# Substitutions in a minibinder designed against a polymer-forming cytoskeletal protein

Target, a polymer-forming cytoskeletal protein from Planctomycetota: MNSKAGELPETRDIVCPYCHRNFPVSIRCISIPCRYCNRHINIQEVLFPPKKREKPSRGERRIFCYKCGKEIYTHAKAQAIRCNHCYHQNDMNDYKIKALLGKIIETHGTLYLKKKGIIEISNIRVGNAIVKGKIHGDLYANGTVEILKPGEIYGKITCRKLIIKKGGTFSGKVQMLPANQEFS

Starting minibinder, 65 residues: QYYLRLQPLPKSKNGNKRALFRLGDRNYELEYDKKDESVSMRPSNLPSNLPSKPSAVTLRYEDFQ

Folding the sequences together gives this model.
């Protein structure tokens, strides 16, 4: 252990998050290649990991900021949250649409498109969608899209899971987000 | 109209019929739930010998009987 005159730059053993081998690094480094696998390691994130949970606590919800993609935990009933990284305001409200939609929607909440609801635009980004009306356009959902009788979607759907009940119709292109193992 | 070529999979733990299909260069799993009267679709990591097919599809629960 070095004193002031011989004090080492603060060094600590780290474990590479990719290959799991350990080696010493200076805590003043920002990023270095792993000496074994050559993948770049953010030293500060390894030494001082942000508080990170495999699943949300009770009453919390995990979202990903629409602007920067970083993970945010918020109260499950929050109406909005400002990203603590990029300051983008993330809407959390649910939307119930009962007629022709006249504006874009970008929310982490659930879209409920009722039987008389009509969406003919493609700038719709939601957390989940429950569709009894008609969508002619593209729909992005970070989670589940469910089409209930007599709902129809014509266009491109992006989602993690698509459920079509009896009486519902989907026709078009699908892009599935990567399978996200649910918290056990 | 696009043909869906399906590769059967073992039934789910709940006894639901399952199938693998290929859309473009990706594999997807369908699960037919008779009690819920629904068909669900999600990505699959399972390998398949299905040929590459169109990138568009029409899906209705009624078409899977």
């Amino acid at each position: 252990m070095n004193s002031k005159a011989g004090e080492l730059p603060e060094t600590r053993d780290i474990v590479c998050p990719y290959c799991h081998r350990n080696f010493p690094v200076s805590i003043r480094c920002i990023s270095i290649p792993c000496r074994y696998c050559n993948r770049h390691i953010n030293i500060q994130e390894v030494l001082f990991p942000p508080k990170k949970r495999e699943k949300p606590s009770r009453g919390e919800r995990r979202i990903f900021c629409y602007k920067c993609g970083k993970e945010i935990y918020t109260h499950a009933k929050a109406q909005a949250i400002r990203c603590n990284h990029c300051y983008h305001q993330n809407d959390m409200n649910d939307y119930k649409i009962k007629a022709l939609l006249g504006k874009i929607i970008e929310t982490h909440g659930t879209l409920y498109l009722k039987k008389k609801g009509i969406i003919e635009i493609s700038n719709i980004r939601v957390g989940n969608a429950i569709v009894k009306g008609k969508i002619h356009g593209d729909l992005y959902a970070n989670g589940t899209v469910e089409i209930l009788k007599p709902g129809e979607i014509y266009g491109k759907i992006t989602c993690r899971k698509l459920i079509i009940k009896k009486g519902g119709t989907f026709s078009g292109k699908v892009q599935m987000l990567p399978a996200n193992q649910e918290f056990s | 109209q696009y043909y869906l070529r399906l590769q059967p999979l073992p039934k789910s733990k709940n006894g639901n019929k399952r199938a693998l299909f290929r859309l473009g260069d990706r594999n997807y799993e369908l699960e037919y739930d008779k009690k819920d009267e629904s068909v669900s679709m999600r990505p699959s990591n399972l390998p398949s010998n299905l040929p590459s097919k169109p990138s568009a599809v029409t899906l209705r629960y009624e078409d899977f009987q």

In the starting model, the binder's third strand formed backbone hydrogen bonds with target Leu162, Ile164 and Lys166, and its fourth strand with target Phe170 and Gly172. Binder Asp36 and Glu37 made salt bridges to target Lys165 and Lys166, while binder Tyr28, Met41 and Pro43 lay against target Met176. All structures and outcomes described here were computed, and none was measured. Substitutions always refer to the binder, and each variant was built on and compared with the current lead, initially the starting design.

## The third and fourth strands and nearby loops

Ser40Thr + Arg42Thr + Pro43Phe, all in the third strand, was favored by the calculation and became the current lead. Thr40 added target Lys161 to the Ile163 contact made by serine. Thr42 also packed against Lys161, where arginine had placed one positive charge near another. Phe43 reached beyond target Met176 to His20 and Pro178, and binder Arg22 and Asp25 gained contacts with target Asn22 and Tyr36, respectively. Reduced repulsion and broader packing may both have contributed.

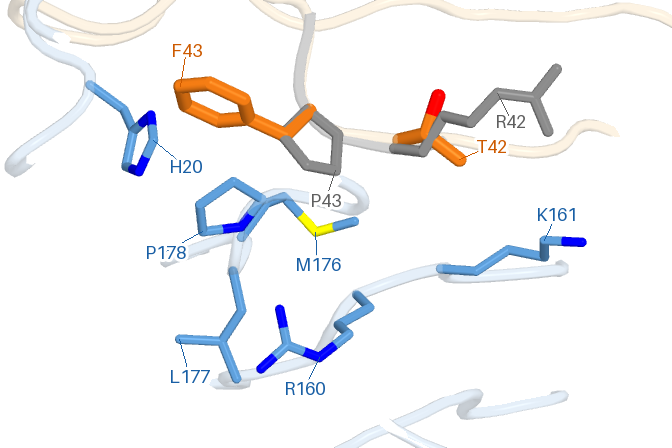
Pro43Phe and Arg42Thr near target His20, Lys161, Met176 and Pro178, with old side chains in gray, new ones in orange and target residues in blue. Dashes in these pictures mark polar contacts in a single prediction; the text follows the consensus of the predictions, so the two can differ.

Phe43Ala + Ser55Asp was neither favored nor disfavored, so the lead stood. Ala43 kept only target Met176, and binder Arg22 and Asp25 lost contacts. Asp55, in a loop, formed a salt bridge with target Lys173, which serine had only grazed. That gain may have offset the losses, or the ring may have mattered little.

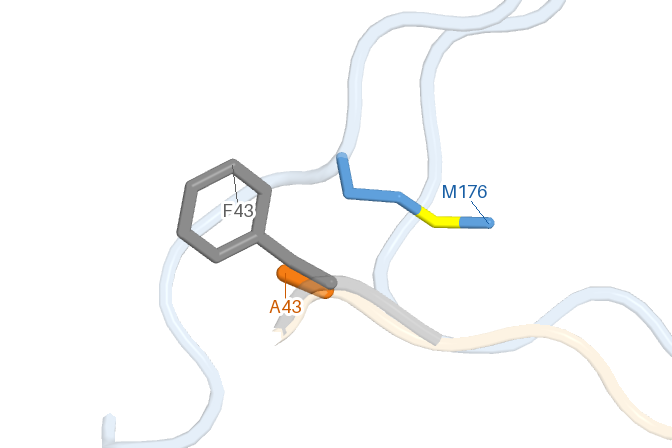
Phe43Ala beside target Met176.

The calculation strongly disfavored Val57Ala + Leu59Phe + Tyr61Arg. In the lead, Val57 and Leu59 of the fourth strand rested on target Phe170 and Ile164, respectively, and Tyr61 on Lys166. The variant could not be placed reliably on the target, so its contacts offered no explanation.

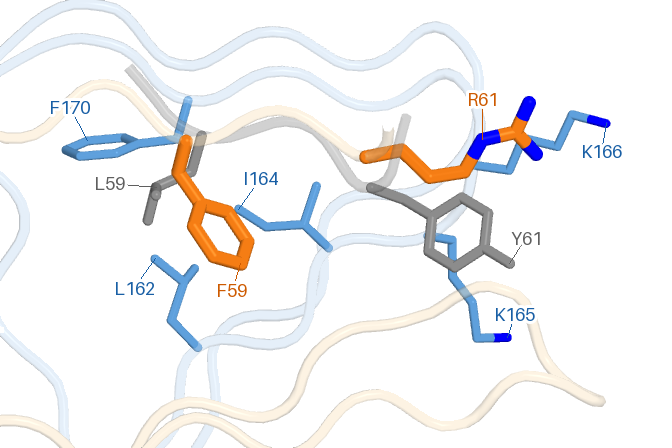
Leu59Phe and Tyr61Arg, overlaid on the lead's pose, near target Ile164, Lys166 and Phe170.

Asp25Leu + Val39Tyr + Asn45Thr was also strongly disfavored. Asp25, in a loop, had packed on target Arg21 and hydrogen-bonded to Asn22 and Tyr36; leucine, with no polar side-chain group, only brushed the latter two. Tyr39 retained the backbone bond to target Ile164, while Thr45 lost asparagine's marginal contacts. Binder Glu62 also left target Lys166 and Gly167.

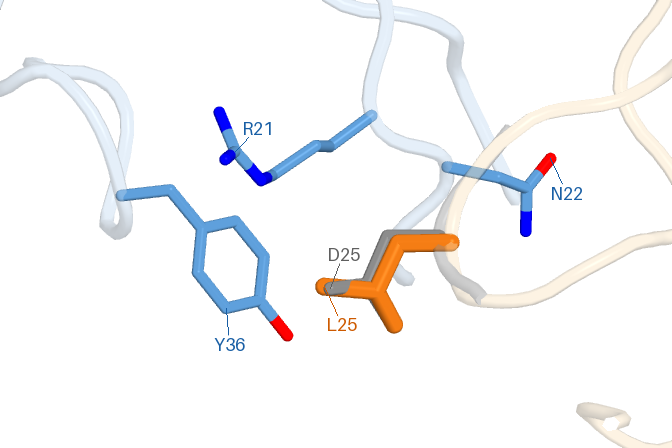
Asp25Leu with target Arg21, Asn22 and Tyr36.

Asp36Ala + Val39Ala was disfavored. Ala36 could not maintain the salt bridge to target Lys165, a plausible cause of the decline. Ala39 preserved the backbone bond to target Ile164, but Glu62 again lost its contacts.

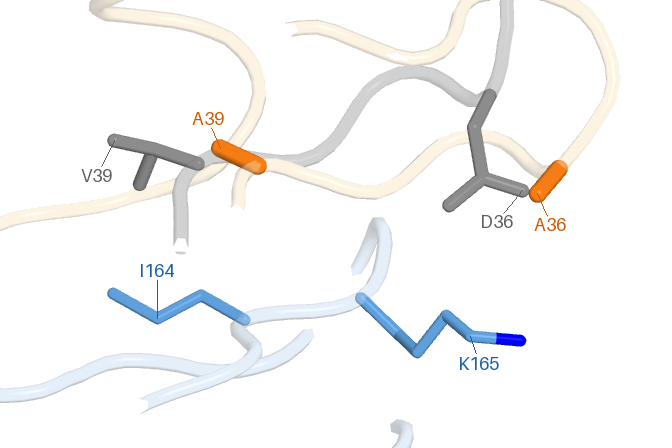
Val39Ala and Asp36Ala beside target Ile164 and Lys165.

The calculation was essentially indifferent to Thr40Ser + Thr58Ile, which was not carried forward. Ser40 held target Ile163 but not Lys161, and Ile58 lost threonine's hydrogen bond to target Ser171. Neither interaction appeared essential.

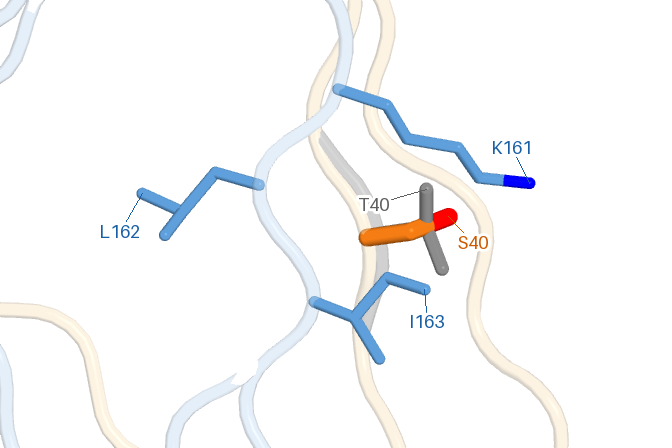
Thr40Ser beside target Lys161 and Ile163.

Ala56Pro + Val57Ile was favored and became the current lead. Pro56 lay against target Gly172, as alanine had, and Ile57 retained valine's packing on Phe170 and backbone bond to Gly172. Binder Phe43 gained target Leu177, while Met41 lost its packing on Leu162. These small shifts did not clearly explain the result, although proline may have stiffened the loop and isoleucine may have covered the aromatic ring more fully.

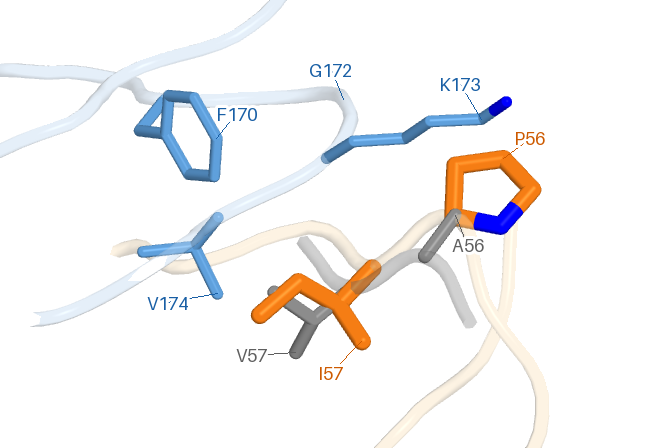
Val57Ile and Ala56Pro near target Phe170, Gly172 and Lys173.

## Contacts around target Asn22, Lys166 and Phe170

Asn27Met + Ser38Tyr + Pro56Asn was disfavored by the calculation. Asn27, in the second strand, had hydrogen-bonded to target Asn22, whereas methionine made no stable contact. Binder Arg22 also left that residue, and Asp36 no longer packed on target Lys165. Tyr38 and Asn56 added contacts with target Ile163 and Lys173, respectively, apparently without compensating.

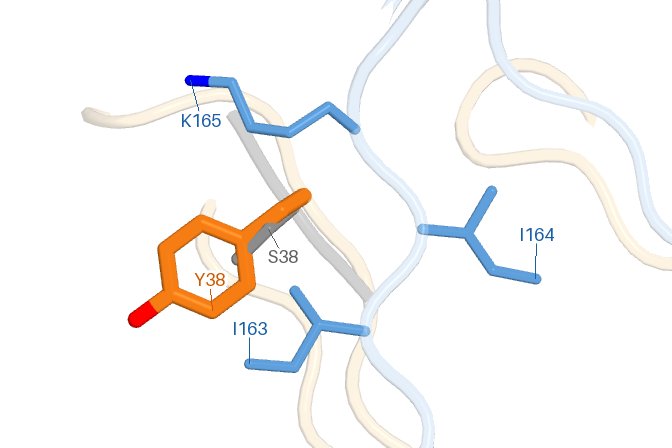
Ser38Tyr beside target Ile163 and Lys165.

The calculation likewise disfavored Glu37Gly + Thr42Arg + Phe43Glu. Gly37 kept the backbone bond to target Lys166 but lost the salt bridge and packing, and Arg42 restored the like-charge pairing with Lys161. Phe43 had spanned target Val15, His20, Met176, Leu177 and Pro178, a largely nonpolar patch of which glutamate touched only Met176.

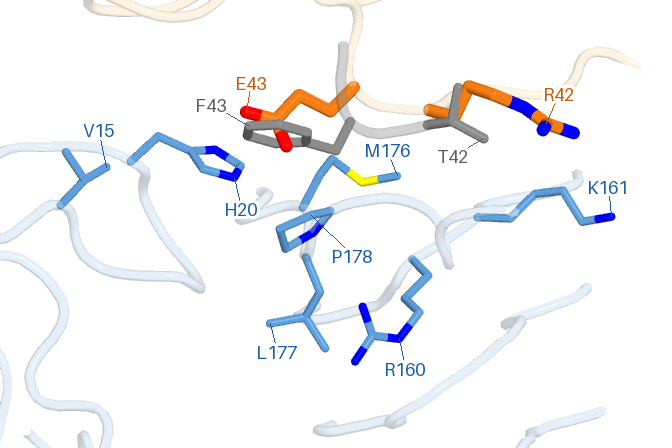
Phe43Glu and Thr42Arg near target Val15, His20, Lys161 and Met176 to Pro178.

Glu37Gln + Arg60Leu was strongly disfavored. Gln37 preserved the backbone bond and packing at target Lys166 but, being uncharged, lost the salt bridge, and Glu62 withdrew from Lys166 and Gly167. Leu60 touched target Thr169, as arginine had. Losing two acidic partners for one lysine may explain the result, though an effect of Leu60 could not be excluded.

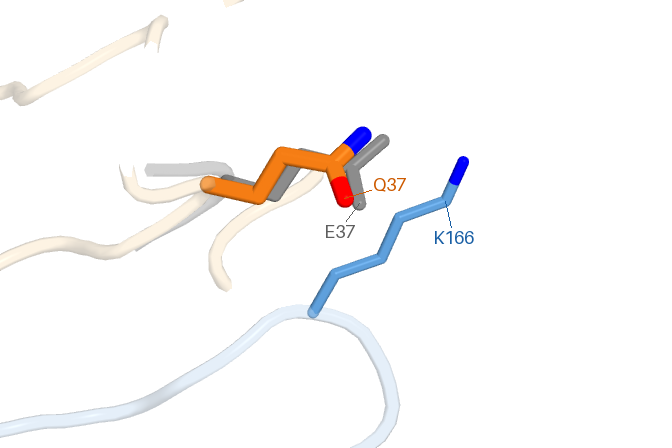
Glu37Gln beside target Lys166.

Ile57Thr + Glu62Ala was disfavored. The more polar Thr57 kept the backbone bond to target Gly172 but no longer packed on Phe170, and binder Leu59 lost target Ile164. Ala62 gave up both glutamate's packing on target Lys166 and its hydrogen bond to the Gly167 backbone. Either substitution could have been responsible.

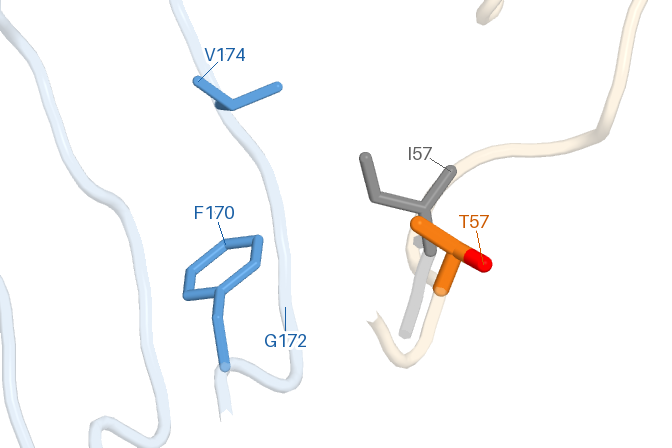
Ile57Thr near target Phe170, Gly172 and Val174.

## The periphery and the hydrophobic contacts

Gln1Arg + Pro47Thr + Ser55Ala left the calculated outcome about the same, and the lead was retained. Position 1 had no stable target contact in either form, and Ala55 lost only glancing ones. Thr47 added target Ile14 and Asn22 to proline's contact with Asp13, without evident benefit.

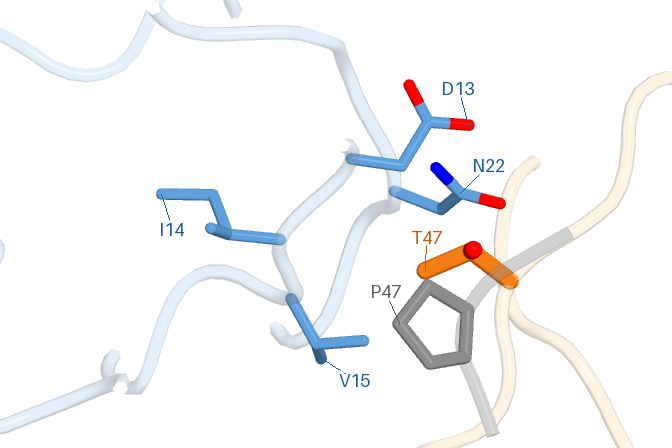
Pro47Thr near target Asp13, Ile14 and Asn22.

The calculation disfavored Arg22Lys + Ser38Thr + Phe43Glu. Although still positive, Lys22 in the first strand did not reproduce arginine's packing and hydrogen bond to target Asn22, and binder Asp25 lost several contacts. Thr38 added target Ile163, but Glu43 again retained only Met176 of the patch covered by phenylalanine.

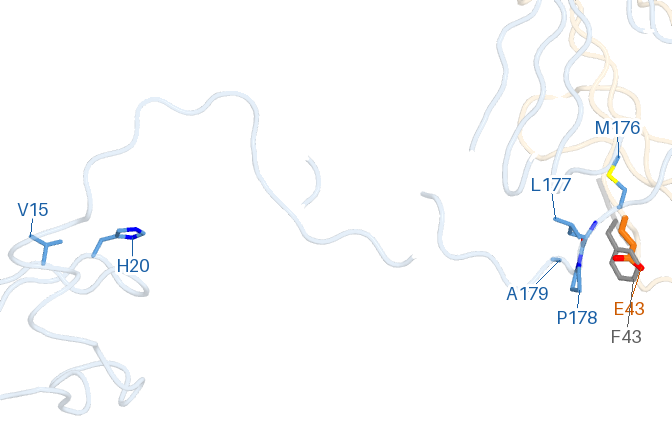
Phe43Glu near target Val15, His20 and Met176 to Pro178.

Arg22Gln + Tyr28Phe + Leu59Phe was strongly disfavored. Gln22 lost target Asn22, and Asp25 again shed contacts. Phe28 added target Val174 to Met176, while Phe59 kept leucine's contacts with Ile164 and Phe170. Both variants containing Phe59 fared poorly, hinting that the ring was too bulky, although the contacts did not establish this.

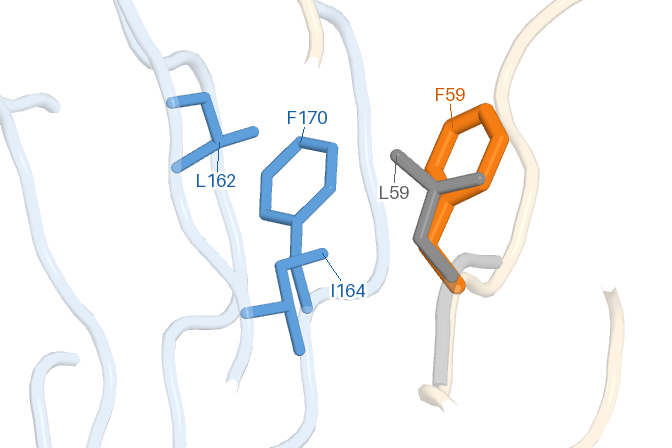
Leu59Phe among target Leu162, Ile164 and Phe170.

Thr40Leu + Ile57Gln was strongly disfavored by the calculation. Leu40 touched the same target residues as threonine, Lys161 and Ile163. Gln57, like Thr57 earlier, kept its backbone bond but lost target Phe170, and Leu59 again lost Ile164, suggesting that polar side chains suited position 57 poorly. Phe43 and Glu62 each lost a contact too.

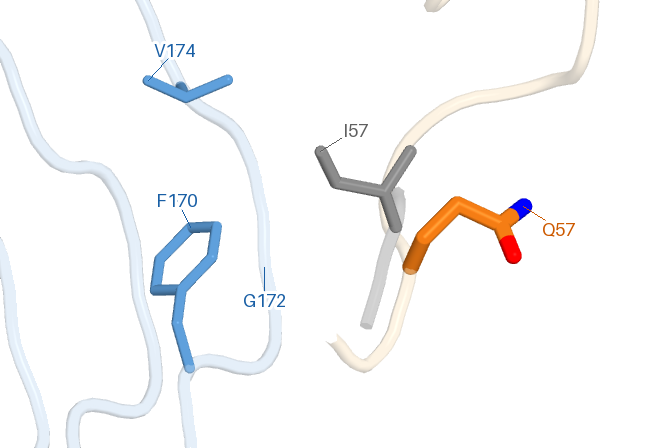
Ile57Gln near target Phe170, Gly172 and Val174.

## The complex as a whole

The best design carried Ser40Thr + Arg42Thr + Pro43Phe + Ala56Pro + Val57Ile. It was strongly favored over the starting design, and its interface was predicted with confidence.

Final sequence: QYYLRLQPLPKSKNGNKRALFRLGDRNYELEYDKKDESVTMTFSNLPSNLPSKPSPITLRYEDFQ

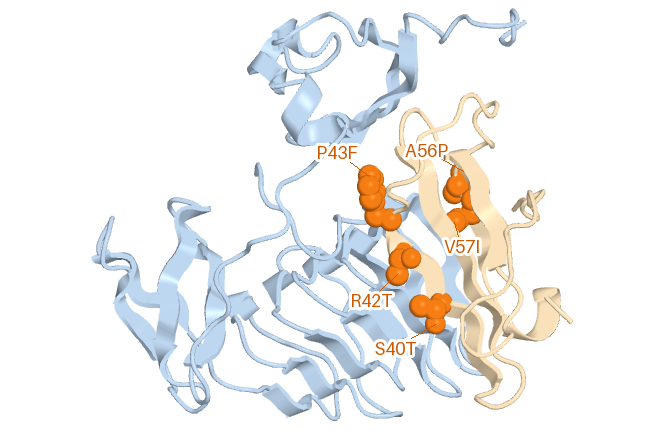
The final complex, with the target in pale blue, the binder in pale orange and side chains that differ from the start as orange spheres.

Because substitutions were always combined, preferences at single positions remain inferences. The predictions favored a binder that paired backbones with the target through positions 37, 39, 41, 57 and 59. Near target Phe170 and Ile164, they favored branched aliphatic residues, Ile57 (following Pro56) and Leu59, over polar residues at 57 or phenylalanine at 59. Binder Tyr28, Met41 and Phe43 covered target Met176; variants with glutamate at 43 were disfavored, though alanine was tolerated alongside Asp55.

Along target Lys161, Lys165 and Lys166, the predictions favored neutral threonine rather than arginine at 42, and acidic residues at 36, 37 and 62. Around target Asn22, they favored keeping the hydrogen-bonding set of binder Arg22, Asp25 and Asn27. Positions 1, 47, 55 and 58 appeared more permissive, and extra contacts elsewhere did not make up for giving away those salt bridges or the packing on Phe170.